Designing a minibinder against an acetyltransferase family protein

An exposed beta sheet poses an awkward chemical problem. Greasy side chains lie right beside charged ones, and a binder has to cover the former without stranding the latter away from water. This site on an acetyltransferase family protein is such a surface, bordered by loops and helices.

The target sequence is: MEFEKSENRFYKNNEEGKMIAEVTYVPAGDTKVILDHTFVDPSLRGQGIAGQLVKRVVDEMRVEGKKIVPLCPFAKAEFDRKPEYKDIEA

The starting binder, 87 residues long, is: SAEEERRMEALRNLRRAMVNIMIAQGMPPPPLPDFQPNGGPEEARRLARVMEDFLRRAAAQPGANRALVADFRRNIRLFRRVFLGEQ

In silico complex, binder last:
């Protein structure tokens, strides 16, 4: 799924304009962000979309040279189970 | 819908205000419940109480950042208004 970007946020709206996916983070100084929230519309759960949201933040922070504090419980679980995220966890 | 968007914005701003205090005052996150935005007033009250407890602890710290504490208090109030119809 391709996500739209806005300030400290990635999201997706359906064709009717309803937001169906969102991830947010908050800058913490110059070197890291706190990933504080993930949302997937309940009708779309079970399709790996929340994992894609977390990955999108990971990909962005790698480009920006920043690390991530996974405050959101889902994101924390993703960072715990994926060794490829270990180097970017703050 | 416009109401749904206002609710999601209030929730984003509340979480951001909480994180800003965590950063500025070196506080750990509070024990956040698994909040469902469409879970009804009981879900919203439970989150509000967790946030209000965090506010009290943040305000009580020596050297508390007054502007961030005030912003967080305002966002808790807005959250209650949007999700619970409170003043």
């Amino acid at each position: 799924m391709e996500f739209e970007k806005s300030e400290n946020r990635f999201y997706k709206n359906n064709e009717e304009g309803k937001m169906i996916a969102e991830v947010t983070y908050v800058p913490a100084g110059d070197t890291k962000v706190i990933l504080d929230h993930t949302f997937v519309d309940p009708s779309l759960r079970g399709q790996g979309i929340a994992g894609q949201l977390v990955k999108r933040v990971v990909d962005e922070m790698r480009v920006e040279g920043k690390k991530i504090v996974p405050l959101c419980p889902f994101a924390k679980a993703e960072f715990d189970r994926k060794p490829e995220y270990k180097d970017i966890e703050a | 819908s416009a109401e749904e968007e206002r609710r999601m914005e209030a929730l984003r701003n509340l979480r951001r205000a909480m994180v800003n205090i965590m950063i500025a005052q070196g506080m750990p996150p509070p024990p956040l419940p698994d909040f469902q935005p469409n879970g009804g007033p009981e879900e919203a009250r439970r989150l509000a109480r967790v946030m209000e407890d965090f506010l009290r602890r943040a305000a009580a710290q020596p050297g508390a950042n007054r502007a961030l504490v005030a912003d967080f208090r305002r966002n808790i109030r807005l959250f209650r208004r949007v999700f619970l119809g409170e003043q």

All structures here are computed, and every effect on binding is a judgment drawn from a predicted interface, with nothing measured.

At the start, the binder lays its first helix across the sheet. Its M8 rests on target M19, R12 pairs with target E22, R15 meets target D36 and H37, and R16 leans on target V26. Further along, binder V19, M22, I23 and P29 cover a nonpolar patch made of target V26, A28, I34 and L71. Each candidate makes substitutions in the running best binder and is compared with it.

What does I23W do in the first helix? It is predicted to be neutral. Tryptophan keeps isoleucine's contacts with target A28 and I34 and reaches target K32 and V69 as well, while binder R15 loses its salt bridge to target D36. The wider footprint brings no net gain, so isoleucine stays.

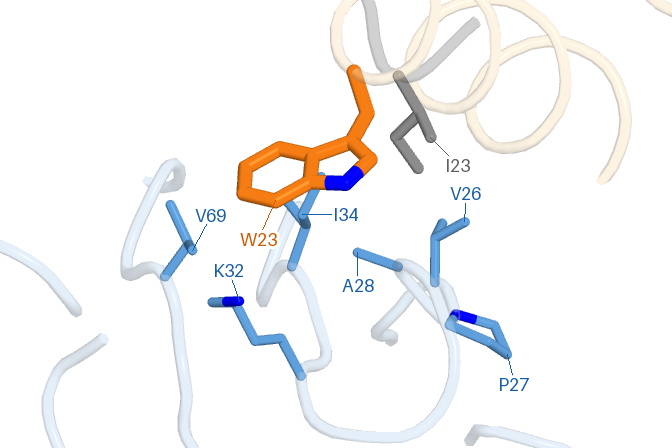
I23W near target A28, K32, I34 and V69, with the old side chain in gray, the new one in orange and target residues in blue. In every panel, a dashed line is a polar contact in that particular model; the description keeps to bonds found in a majority of the models.

How does tryptophan fare a turn earlier, as V19W? This candidate ranks lower. Valine sits against target V26 and I34, whereas tryptophan cannot be placed reliably. Its large ring may not fit between helix and sheet.

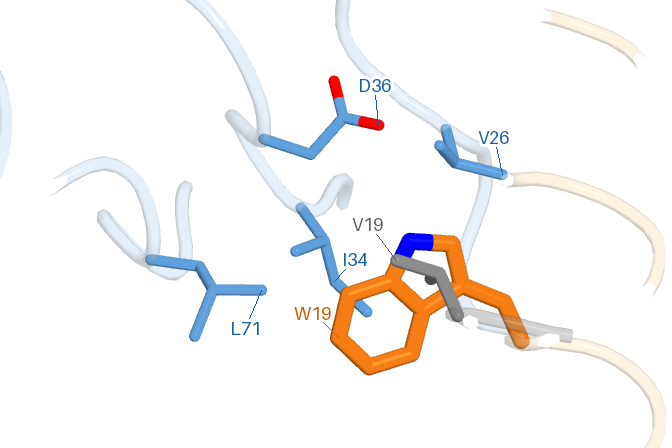
V19W beside target V26, I34, D36 and L71.

What about reversing a charge with E4R? The substitution is predicted to be tolerated, and is not kept. Glutamate, near the start of the first helix, only grazes target K18, so there may be little to lose here, although the arginine's placement is uncertain.

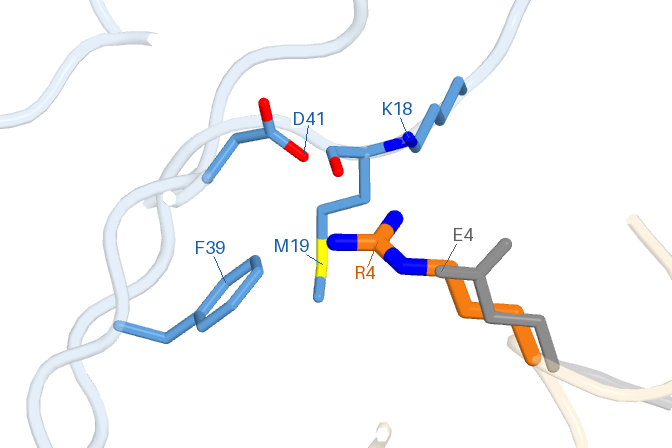
E4R laid onto the earlier pose, near target K18, M19, F39 and D41.

What happens when V19T is combined with L78E? Predicted affinity falls, and neither new residue has a dependable position. Threonine would bring a hydroxyl to valine's greasy contact with target V26 and I34, while L78, in the binder's third helix, has no consistent target partner. This candidate alone cannot separate their effects.

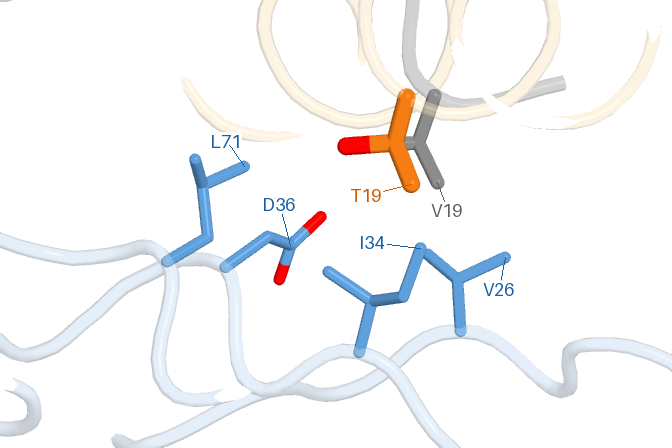
V19T with target V26, I34, D36 and L71.

How does a flexible side chain do, in V19M? It scores below the running best. Methionine is nonpolar like valine, but no clear arrangement replaces the old packing on target V26 and I34. Shape probably matters here as well as greasiness.

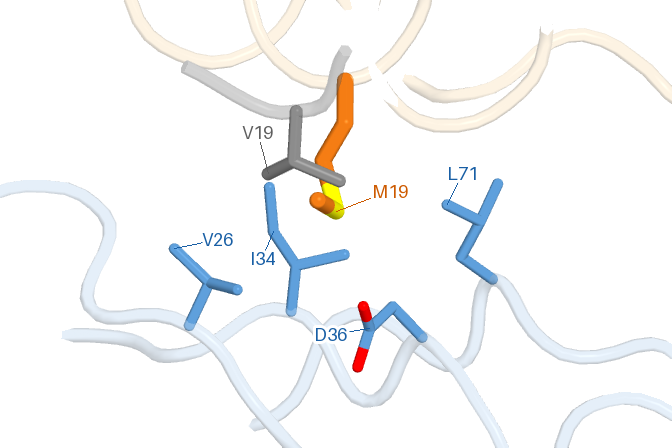
V19M next to target V26, I34, D36 and L71.

What comes of introducing tyrosines with R12Y and V19Y? The pair is predicted to be deleterious, and neither ring is placed with confidence. R12Y removes the charge that pairs with target E22, and V19Y adds bulk where valine meets target V26 and I34. Either could be responsible.

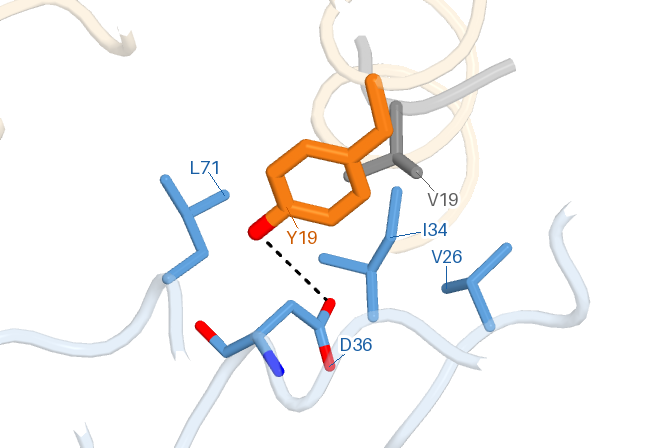
V19Y alongside target V26, I34, D36 and L71.

Where does I23H rank? Lower than the running best. Isoleucine's contact with target A28 and I34 gives way to a histidine of uncertain position. A polar ring is plausibly a poor match for these hydrocarbon side chains.

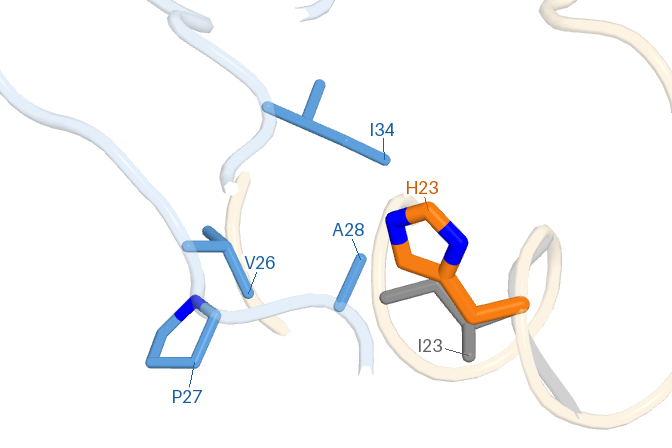
I23H laid onto the earlier pose, with target V26, P27, A28 and I34.

What do the conservative substitutions R12K and I23M do together? They are predicted to be damaging. Charge and greasiness are preserved, yet the model no longer settles on how these positions meet target E22, A28 and I34. Arginine's broad charged tip, isoleucine's branching or both may matter.

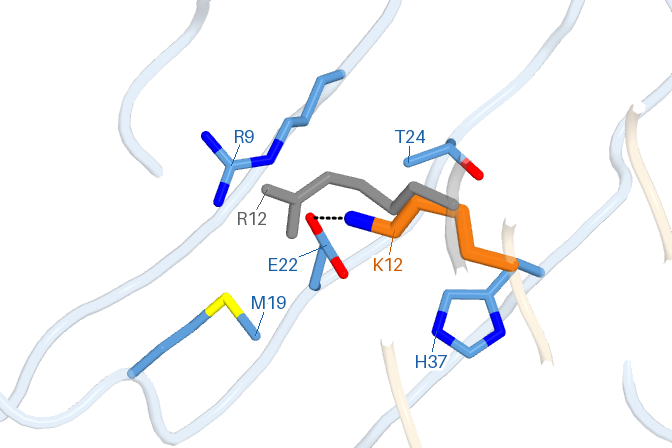
R12K among target R9, M19, E22, T24 and H37.

How does the first helix take M8R? The candidate ranks about level and is set aside. Arginine lies against target M19 as methionine does, presumably using its hydrocarbon stem, while the salt bridge from binder R15 to target D36 disappears.

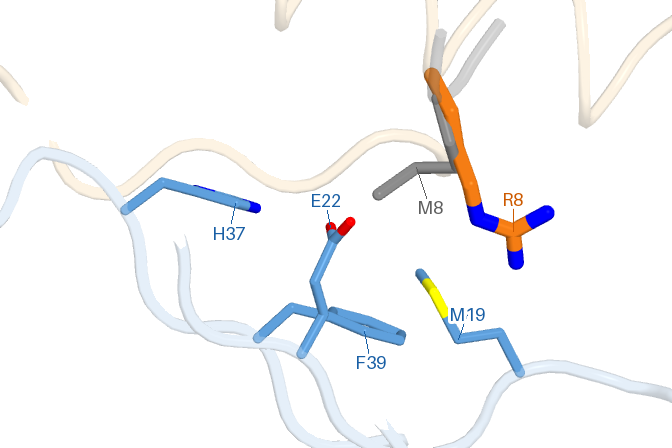
M8R near target M19, E22, H37 and F39.

What follows from replacing neighboring arginines with R15G and R16H? Predicted affinity falls. R15 offers a salt bridge to target D36 and a hydrogen bond to target H37, and R16 covers target V26; neither replacement is reliably positioned. Lost contacts could explain this, as could glycine's tendency to loosen a helix.

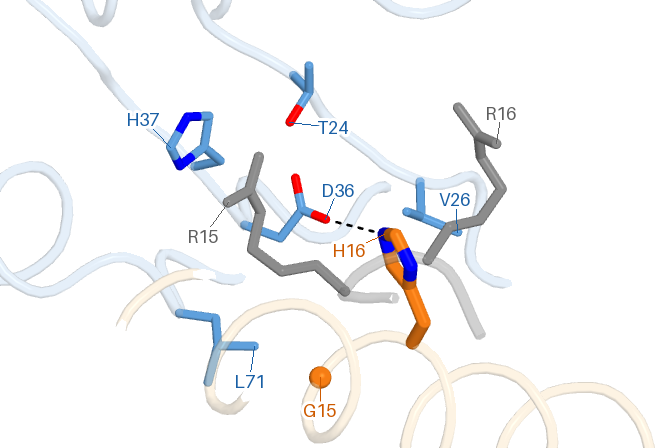
R15G and R16H with target T24, V26, D36, H37 and L71.

What does L78E do on its own? It is predicted to be neutral and is not carried forward. Neither leucine nor glutamate engages the target consistently, though the bridge from binder R15 to target D36 drops out. This points to V19T as the likely cause of the earlier pair's decline.

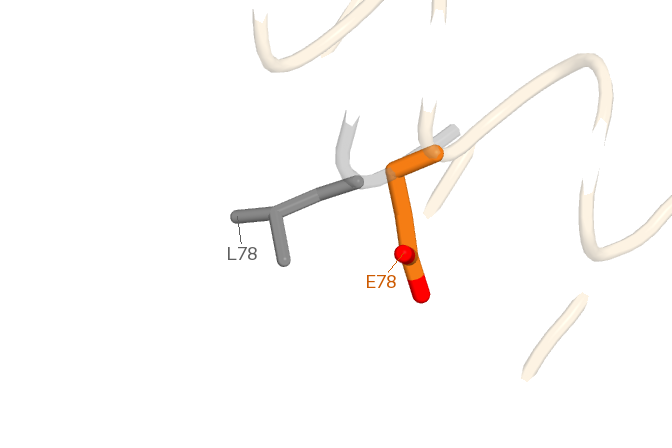
L78E, with no target residue close enough to be drawn.

How about N38E, in the loop after the first helix? This candidate ranks higher and becomes the running best. Asparagine has no regular partner, but glutamate forms a salt bridge with target R45, probably anchoring the loop. Elsewhere, binder M8 gains contact with target F39, binder R12 trades its proximity to the like-charged target R9 for packing on target H37, and binder R16 takes over from R15 in pairing with target D36.

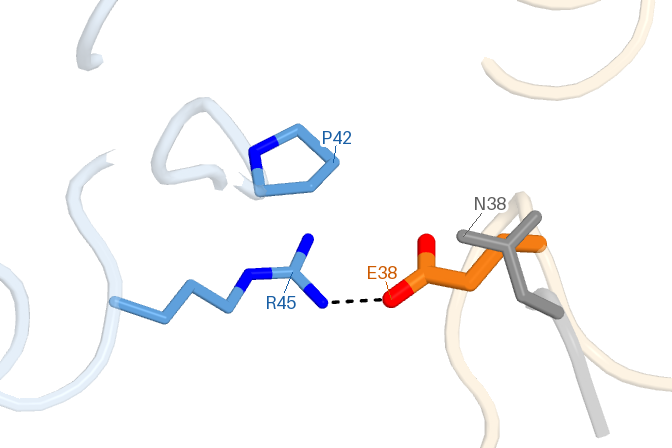
N38E near target P42 and R45, with the old binder laid onto the new pose.

What is the effect of M8H together with R66P? The combination is predicted to be tolerated, leaving the running best unchanged. Histidine keeps methionine's contact with target F39, adds target M19 and hydrogen bonds to target E22. Binder E4 also pairs with target K18, and binder L11 and R15 engage target H37. Position 66, in the third helix, has no lasting target contact. Proline there might offset a gain by disturbing the helix, but neither substitution is tested alone.

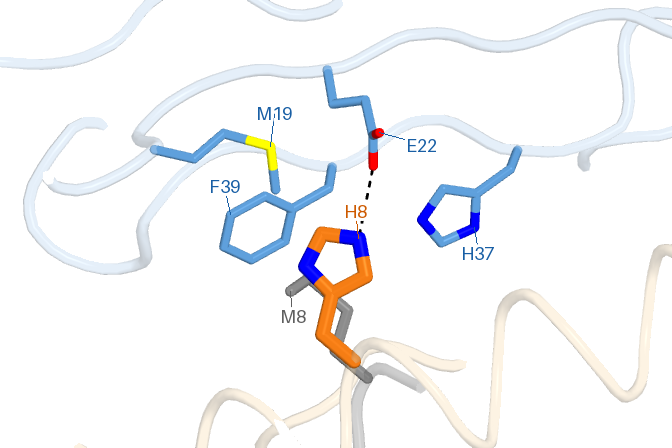
M8H beside target M19, E22, H37 and F39.

How do R12Y and P29V fare? They score far below the running best, with both new side chains left uncertain. Arginine's salt bridge to target E22 and hydrogen bond to target H37 are at stake, along with the loop proline's contact with target L71. The loss cannot be assigned to either alone.

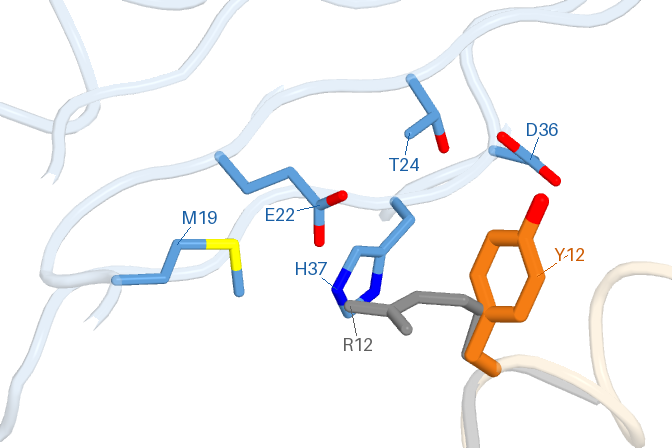
R12Y laid onto the earlier pose, near target E22, T24, D36 and H37.

What happens when M8H is paired with N20Q? Predicted affinity rises sharply, and both substitutions join N38E in the running best. Histidine spans target M19 and F39, where methionine meets only F39, and glutamine, also in the first helix, brushes target V26, where asparagine has no steady partner. Binder R15 gains a hydrogen bond to target H37, but binder R16 loses its bridge to target D36, among other shifts. These modest changes do not readily explain so large a gain, and neither substitution can claim it alone.

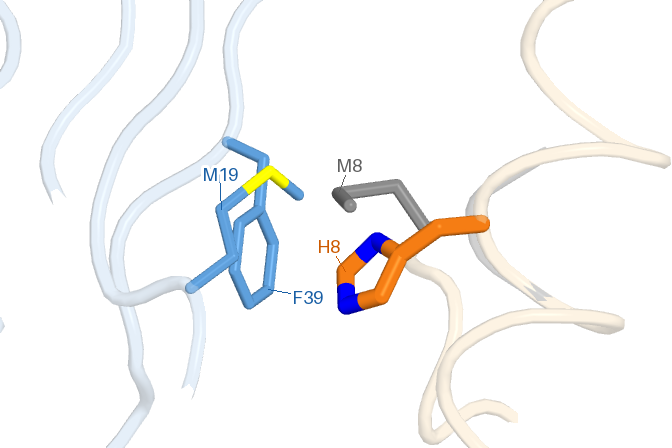
M8H with target M19 and F39, the old binder laid onto the new pose.

What does removing a charge with R12Q do? It is predicted to be strongly deleterious. Arginine pairs with target E22 and rests on target T24, while glutamine finds no well-defined position. The salt bridge, or arginine's reach, seems to outweigh any repulsion from nearby target R9.

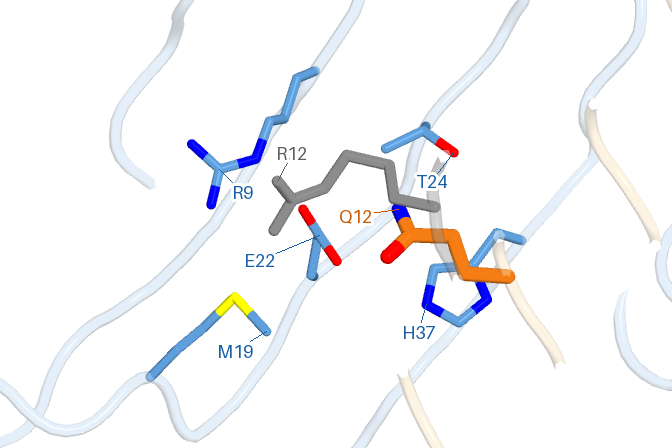
R12Q among target R9, E22, T24 and H37.

How does R46E, a charge reversal in the second helix, turn out? It is predicted to be advantageous and enters the running best. Neither side chain holds a contact with the target, but binder R16 gains a backbone hydrogen bond with target D36, and binder loop residues D34 and Q36 settle against target P73 and R45, respectively. The effect looks indirect, perhaps acting through overall charge or the loop's position.

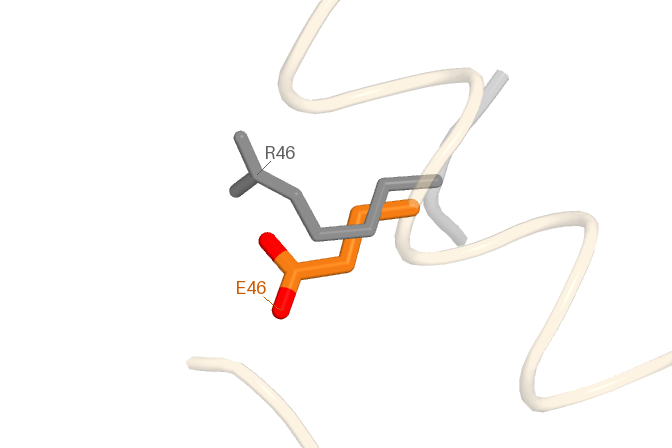
R46E, with no target residue near enough to appear.

What does an aromatic ring do in I23F? The candidate ranks far lower. Phenylalanine keeps contact with target A28 but exchanges target I34 for G29. Binder R16 and V19 also lose contacts with target D36, and binder Q36 loses a hydrogen bond to target R45. Since the larger tryptophan is tolerated in the starting design and still touches target I34, a changed seating is a likelier cause than size alone.

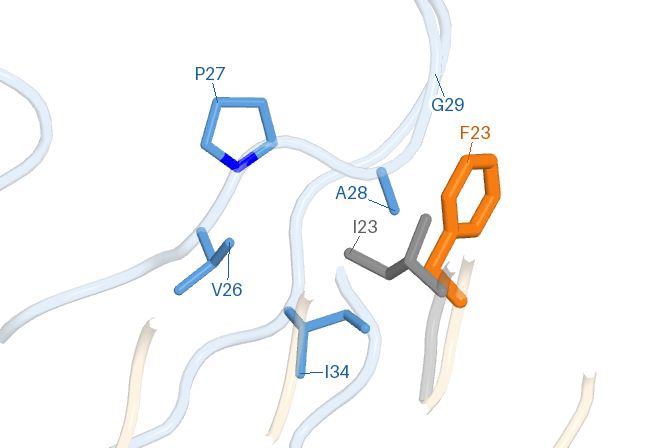
I23F near target V26, A28, G29 and I34.

The best design overall carries M8H, N20Q, N38E and R46E. It ranks far higher than the start, and its interface is predicted with confidence.

Its sequence is: SAEEERRHEALRNLRRAMVQIMIAQGMPPPPLPDFQPEGGPEEARELARVMEDFLRRAAAQPGANRALVADFRRNIRLFRRVFLGEQ

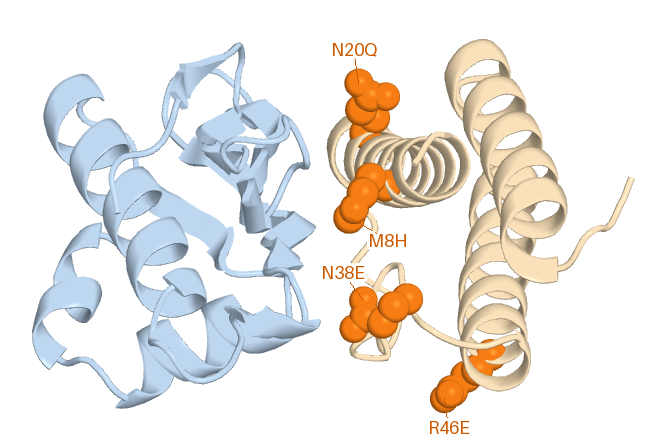
The final complex, with the target in pale blue, the binder in pale orange and side chains that differ from the start as orange spheres.

What does this target want from a binder? The predictions favor a helix that matches each part of the sheet. Over target V26, A28 and I34, they favor branched, nonpolar side chains: valine at binder position 19 and isoleucine at 23. Over the polar stretch, they favor arginine at binder position 12 to pair with target E22, with binder R15 and R16 retained against target H37, V26 and D36. Binder position 8 is more permissive, and the best design uses histidine there to cover target M19 and F39.

Around that core, binder M22, P29 and L32 gather on target L71, and the binder's loop extends the interface with D34 on target P73 and P37 on target F39. The predictions favor glutamate at binder position 38, joining Q36 at target R45, and also at position 46, away from the interface. They argue against bulkier or more flexible residues at position 19, and probably polar ones, against histidine or phenylalanine at 23, and against giving up arginine at 12.